Side-chain substitutions in a nanobody against a Nitrobacteraceae toxin

The target, a toxin from Nitrobacteraceae or possibly one domain of it: MANRFRKTPQADLDLDSIWEFIASDSVPAAEKQIGRFGEIFEMLMENPLAGRERRELRADLRSFSVGNYIIFYVPLPDGVEIIRIMHGRQDIGSDDMQ

The starting nanobody (VHH): EVQLVESGGGLVQPGGSLRLSCAASGFTESIKFMGWFRQAPGQEREFVALIWIEYGDTDYSDSAKGRFTISRDNAKNTVYLQMNSLKPEDTGVYFCAAIALEYVGGRYEARFYWGQGTQVTVSS

Modelled complex:
Amino acid sequence: MANRFRKTPQADLDLDSIWEFIASDSVPAAEKQIGRFGEIFEMLMENPLAGRERRELRADLRSFSVGNYIIFYVPLPDGVEIIRIMHGRQDIGSDDMQ
Amino acid sequence: EVQLVESGGGLVQPGGSLRLSCAASGFTESIKFMGWFRQAPGQEREFVALIWIEYGDTDYSDSAKGRFTISRDNAKNTVYLQMNSLKPEDTGVYFCAAIALEYVGGRYEARFYWGQGTQVTVSS
């Protein structure tokens, strides 16, 4: 059954990288953080406009913060597309949102 | 299987405070987070705040930071939104929301629940 939200290939890689980074110190903490991203993805599908607009980075782009991380996504007619997941201390620019 | 009931709304002057409550009942052990959204007429529902049931971490919208505080009781069945320094733009219907993981058909699925809403009006 198809998922009600989509992730770009880079967003999938972002999740893997975040898991690996956290898991080097604590696998349970990594699993907790990844689970929280999934739960927020579900919330965003129900509330696509919940995040703040990030038009300075890309048209129709929105972001939602979860702890130290930022989810970047685009609302769709029937859900959302997750573009990137980045740490809040990273240098974030328009090139990251393609 | 989760029911949410809000209370605490009302009319308040600019600069005032209100405390909203949301009581959860039903299969509350499956709840991952509870939170608040608000909706002014003709606008989409806007995220305000959430609290993660495990460990009590919180996240806020930009408009809520520094003015609103989400908290929960020890039993984890009731969450509160303390709203300080209220402004006319905070006027709207405030909805309690919860996301729960429910076991259905051999897997966990996320379910999103809404309360009926409580009116907050900030006006002179």

The site combined a helical face of the target, where the nonpolar I40 and M43 lay among the charged K32, R36, E39, E42 and E46, with strand residues around F64 and loop residues from N47 to R52. The binder met it with all three CDR loops and part of its framework. Residues are numbered sequentially along each chain, not by an antibody scheme. All structures and binding outcomes here were computed predictions, and none was measured.

1. The first round combined F to E at position 33 in CDR1 with I to L at position 99 and F to P at position 112 in CDR3. F33 had rested on target E39, I40 and M43, I99 on E39 and E42, and F112 on M43 and E46. In predicted binding, the variant was far inferior to the starting design. It could not be placed reliably on the target. Removing two rings from around target M43 was a plausible cause, but the round did not separate the substitutions.

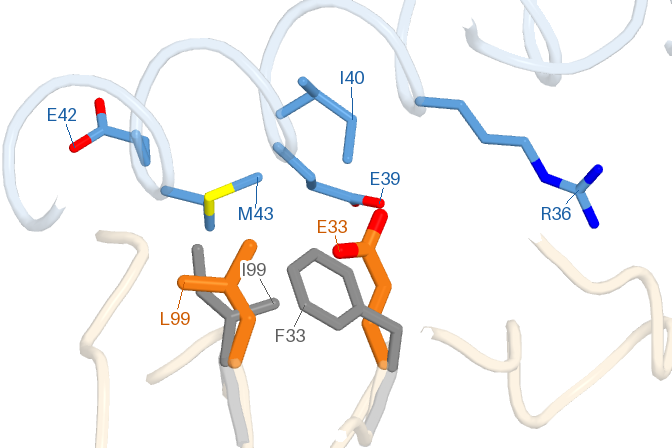
F to E at position 33 and I to L at position 99, overlaid on the earlier pose, with old side chains gray, new ones orange and target R36, E39, I40, E42 and M43 blue. These views use one predicted model apiece and draw its polar contacts as dashes; the text follows the consensus of the predictions, so the two can differ.

2. F to N at position 33 replaced only the ring that touched target E39, I40 and M43. Much weaker binding was computed than for the starting design. No dependable pose emerged, and a small polar amide probably could not cover the nonpolar patch as phenylalanine had.

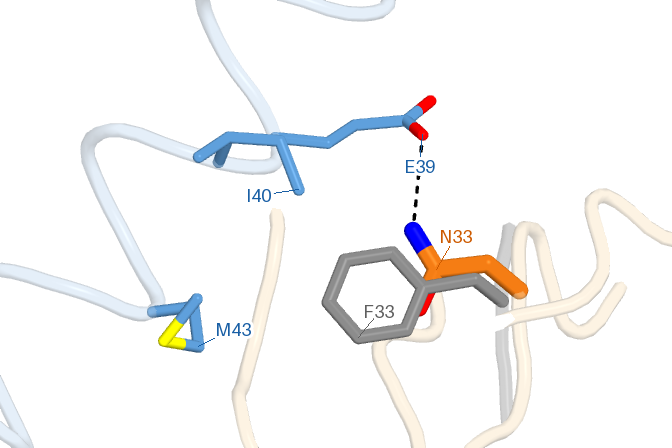
F to N at position 33, with target E39, I40 and M43.

3. D to Y at position 57, in CDR2, replaced an aspartate that lay against target R36 and formed a salt bridge with it. The predicted effect on binding was strongly unfavorable, leaving the starting design as the running best. The variant's placement was uncertain, but the loss of a negative charge opposite the arginine was a likely reason.

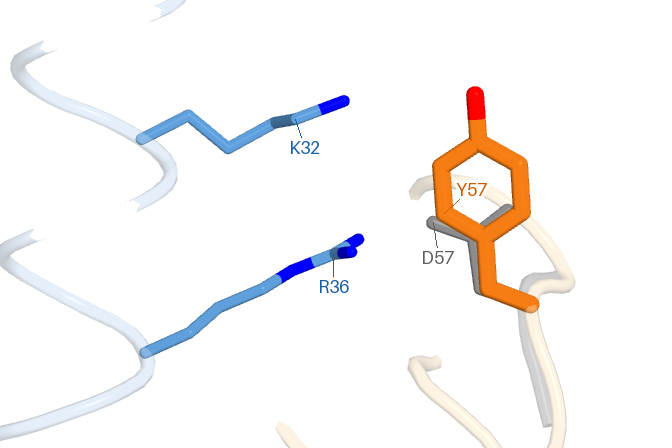
D to Y at position 57, overlaid on the earlier pose beside target K32 and R36.

4. I to L at position 99 was tried alone, where isoleucine had touched target E39 and E42. Introducing it greatly increased the predicted affinity, and the variant became the running best. Leucine kept both contacts and also reached target M43. The two side chains are equal in size, so moving the branch farther from the backbone probably improved the fit.

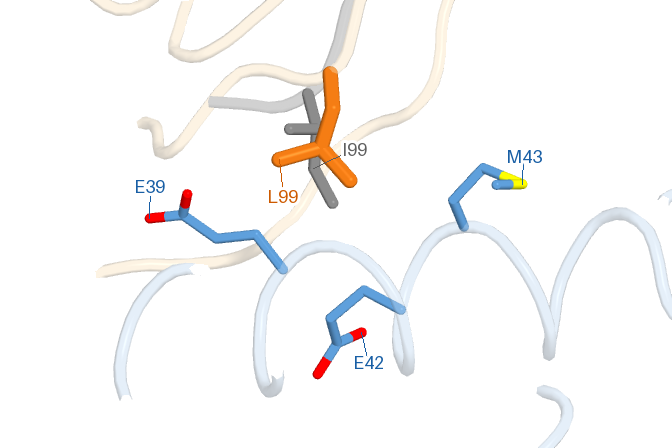
I to L at position 99, with target E39, E42 and M43.

5. E to G at position 29 removed a CDR1 side chain that had no lasting contact with the target. The variant was predicted to bind on par with the running best and was not kept. Glycine made no steady contact either, which probably explained the indifference, although binder D57 lost its packing against target R36.

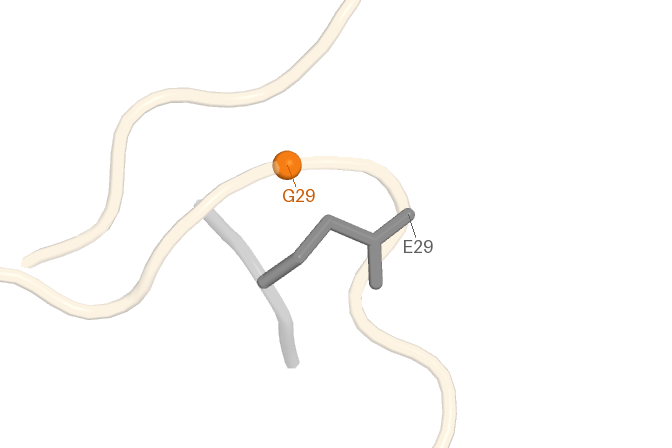
E to G at position 29, with the old binder overlaid on the new pose and no target residue near enough to draw.

6. D to T at position 57 put a small neutral side chain in place of the salt-bridge partner of target R36. The computed binding was much weaker than that of the running best. Threonine formed a hydrogen bond to R36, which suggested that a neutral polar contact could not stand in for the charge pair.

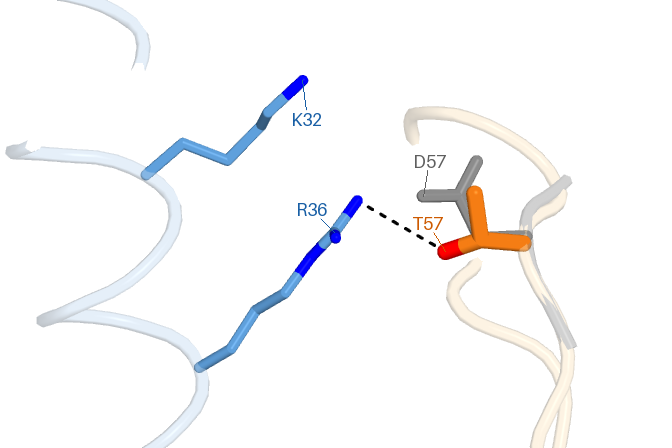
D to T at position 57, with target K32 and R36.

7. D to Y at position 57 was tried in the binder that now carried L99, again replacing the aspartate paired with target R36. Its modelled effect on binding was strongly unfavorable. Tyrosine lay against R36 without a salt bridge, and binder E44 also lost its bridge to target R62. Contact with a ring apparently did not make up for the missing charge.

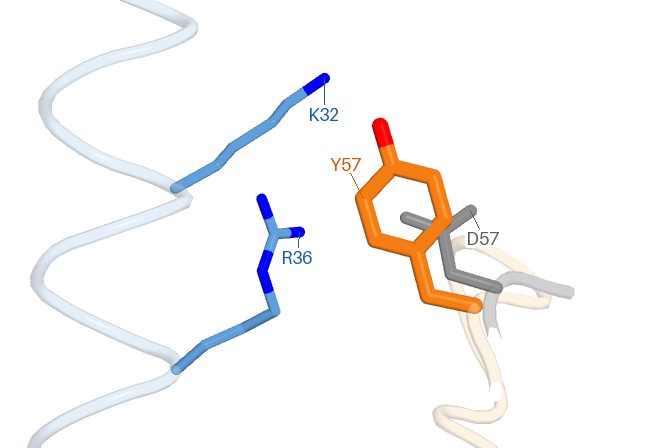
D to Y at position 57, with target K32 and R36.

8. W to Y at position 52 reduced a CDR2 ring that had spanned target R36, E39 and I40. This left the predicted affinity about unchanged, and the running best kept tryptophan. Tyrosine touched only R36, and binder K32 lost a salt bridge to target E39. The contacts did not explain why these losses cost so little.

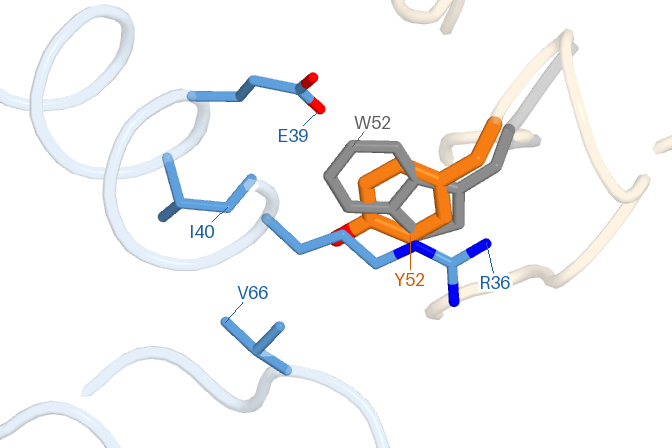
W to Y at position 52, with target R36, E39, I40 and V66.

9. F to L at position 112 exchanged the ring resting on target M43 and E46 for an aliphatic side chain. The binder was expected to be on par with the running best, which stayed as it was. Leucine met the same two residues, so nonpolar bulk seemed to suffice here without aromatic character.

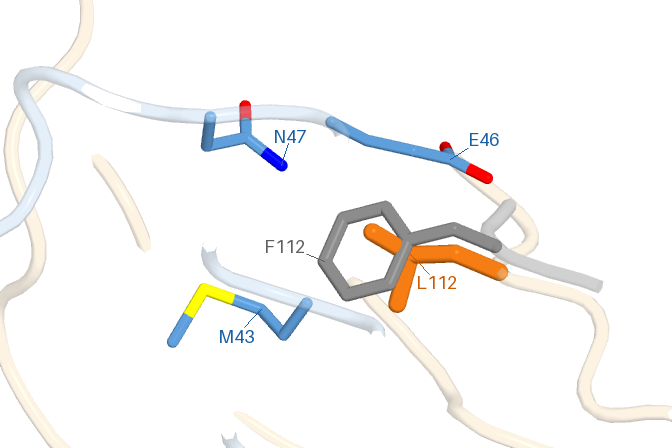
F to L at position 112, with target M43, E46 and N47.

10. A to Y at position 110 enlarged a CDR3 residue that had touched only target E42. Tighter binding was computed, and the variant became the running best. Tyrosine lay against both E42 and E39 of the target and formed a hydrogen bond to E39. It probably helped by covering surface beyond alanine's reach while giving the glutamate a polar partner.

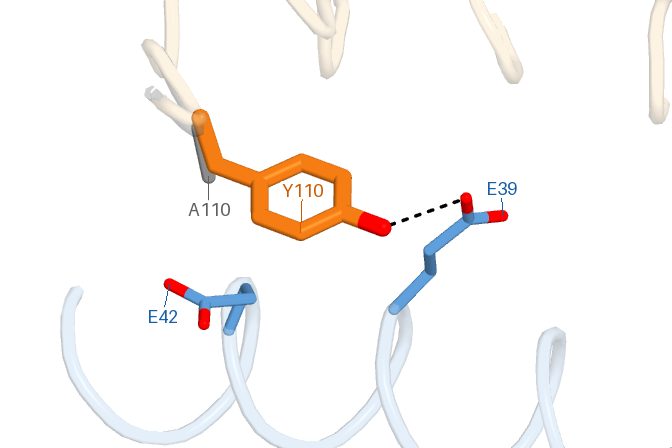
A to Y at position 110, with target E39 and E42.

11. This round joined S to T at position 30 and K to R at position 32, both in CDR1, with F to L at position 112. Binder S30 had no steady contact, binder K32 had a salt bridge to target E39, and F112 touched target M43 and E46. The predicted effect on binding was favorable, and all three entered the running best. Each new residue behaved like its predecessor, while framework F37 moved from target N47 to A50 and L99 left target E42. The contacts did not explain the gain. The leucine had been neutral alone in round 9, and no single substitution could be credited.

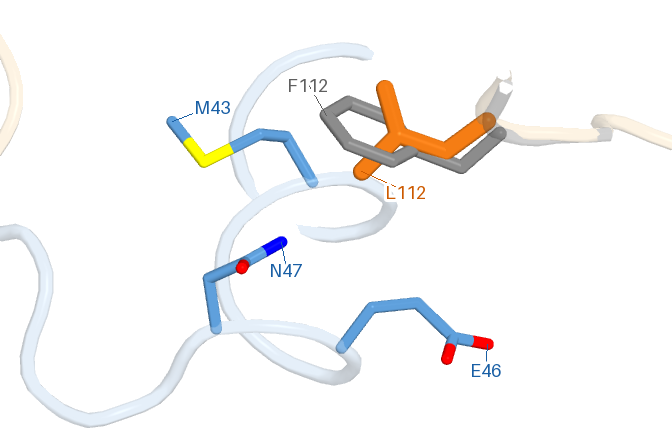
F to L at position 112, with target M43, E46 and N47.

12. D to P at position 57 replaced an aspartate that by now bridged both K32 and R36 of the target. Introducing it sharply decreased the predicted affinity. Proline only grazed R36, binder W52 lost contact with target E39, and a backbone hydrogen bond between binder E54 and target R36 disappeared. Besides removing the charge, proline may have distorted the loop.

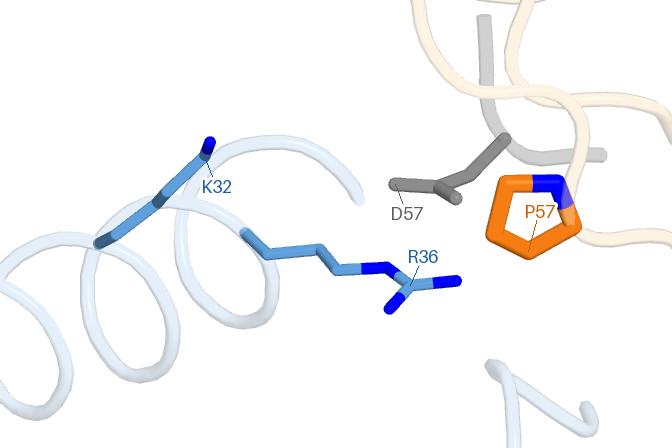
D to P at position 57, with target K32 and R36.

13. W to F at position 52 replaced the indole lying across target R36, E39 and I40. In modelled binding, the variant was inferior to the running best. Phenylalanine kept R36 and I40 but not E39. Binder F33 and L99 gained contacts with target E39 and E42, while F37 left target A50, and F47 and E54 lost their backbone hydrogen bonds to the target. Since tyrosine had been tolerated, a ring with a polar group may have mattered, although that test used an earlier binder.

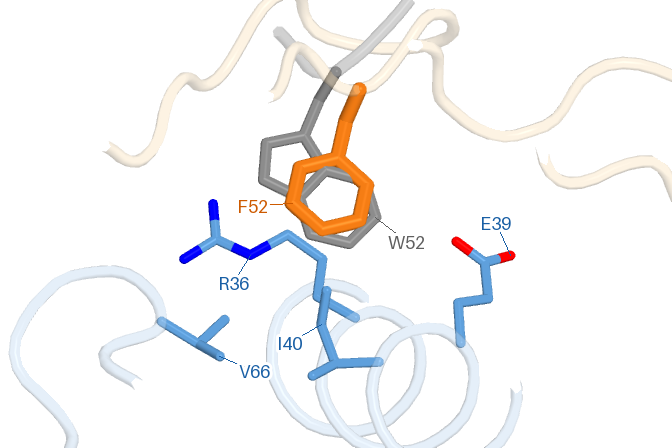
W to F at position 52, with target R36, E39, I40 and V66.

14. E to G at position 29, R to K at position 32 and Y to G at position 55 came together. E29 had no steady partner, R32 paired with target E39, and Y55 in CDR2 leaned on target K32. The computed binding was essentially unaltered, and the set was not kept. The new lysine preserved the bridge to E39, neither glycine held a contact, and binder D57 lost its bridge to target K32. That target lysine therefore seemed a secondary partner.

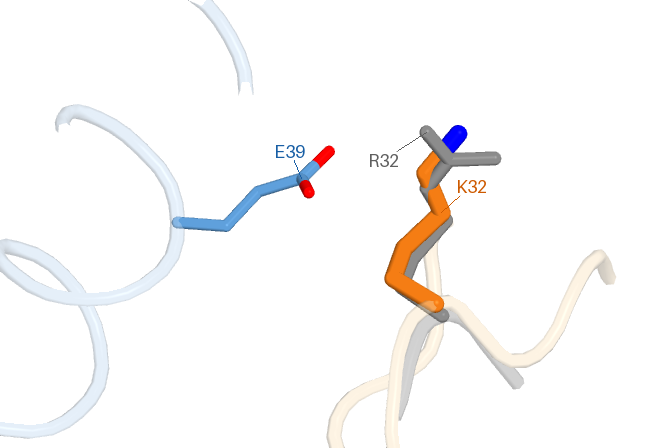
R to K at binder position 32, with target E39.

15. L to K at position 112 put a charge where leucine had touched target M43 and E46. The effect on binding was predicted to be strongly unfavorable. No reliable arrangement of the complex was found. Although lysine might in principle pair with E46, the cost of burying its charge beside M43 probably prevailed.

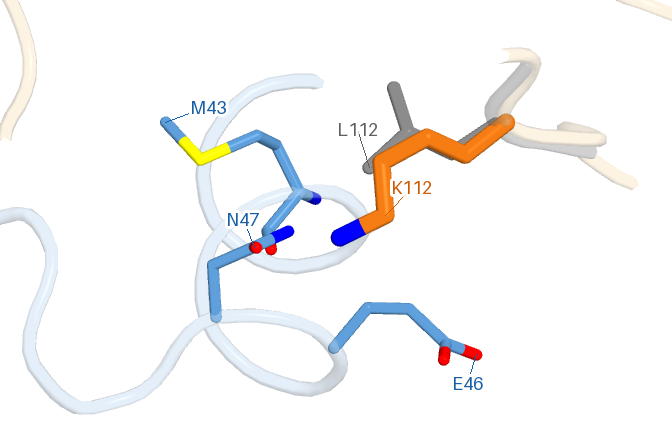
L to K at position 112, overlaid on the earlier pose beside target M43, E46 and N47.

16. This round combined R to G at position 32, F to I at position 33 and L to M at position 112. R32 had bridged target E39, F33 had covered I40 and M43, and L112 had met M43 and E46. Together they greatly decreased the predicted affinity. Glycine scarcely reached E39, isoleucine touched E39 instead of the nonpolar pair, and methionine kept leucine's partners. Packing shifted elsewhere, and binder F47 and E54 lost their backbone hydrogen bonds to the target. The CDR1 substitutions were the likelier causes, though neither was isolated.

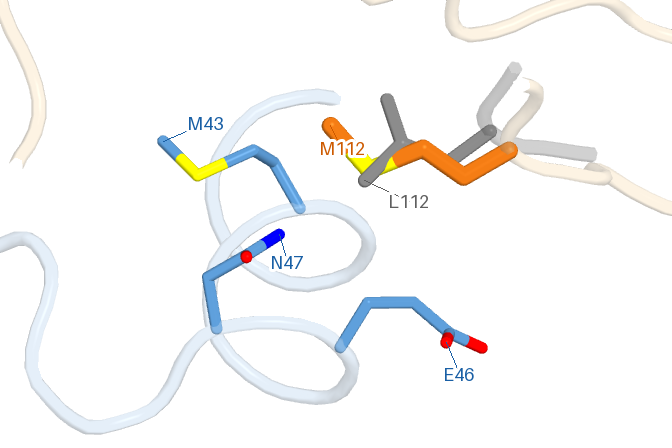
L to M at position 112, with target M43, E46 and N47.

17. CDR3 received L to K at position 99, Y to R at position 110 and L to Y at position 112. L99 had touched target E39, Y110 had engaged E39 and E42, and L112 had rested on M43 and E46. The variant's predicted binding was far inferior to that of the running best. Its pose was too uncertain to assign contacts. Despite its glutamates, this surface may have needed close packing more than added positive charge, but the blame could not be divided.

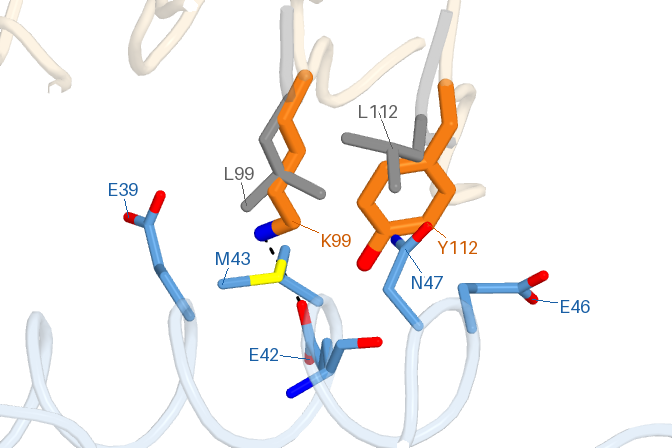
L to Y at position 112 and L to K at position 99, with target E39, E42, M43, E46 and N47.

18. D to W at position 57 set a large ring in place of the aspartate bridging target K32 and R36. Weaker binding was computed than for the running best. The pose shifted, with tryptophan lying on target R36, V66 and G67, and binder F33, F47 and W52 gaining target F64, R52 and V66, respectively. These contacts apparently did not repay the lost aspartate bridges, the broken pair of binder R32 with target E39, and the departure of F33 from target M43.

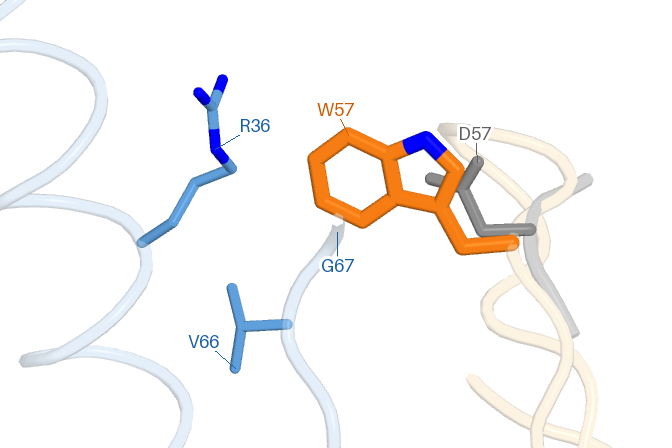
D to W at position 57, with the old binder overlaid on the new pose beside target R36, V66 and G67.

The best design overall was that of round 11, which carried T30, R32, L99, Y110 and L112 and was predicted to bind far better than the start.

Its sequence: EVQLVESGGGLVQPGGSLRLSCAASGFTETIRFMGWFRQAPGQEREFVALIWIEYGDTDYSDSAKGRFTISRDNAKNTVYLQMNSLKPEDTGVYFCAALALEYVGGRYEYRLYWGQGTQVTVSS

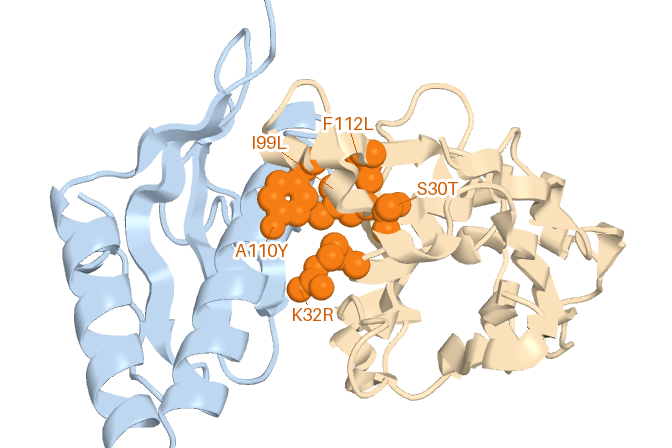
The whole final complex, with the target pale blue, the binder pale orange and the side chains that differ from the start as orange spheres.

The predictions favored a binder that covered target I40 and M43 with nonpolar side chains and paired with selected charges around them. That meant phenylalanine at position 33, leucine over isoleucine at 99, and leucine or phenylalanine at 112. Aspartate at 57, opposite target R36, surpassed every replacement tried. Target E39 was best served by tyrosine at 110 and arginine or lysine at 32, while position 52 suited tryptophan or, in an earlier binder, tyrosine. Positions 29 and 55 appeared tolerant. Framework residues F37, E44, F47, D62 and W114 also met the target but were never varied. The predictions disfavored polar residues at 33, lysine at 112, phenylalanine at 52, and any of the tested neutral residues in place of the aspartate at 57.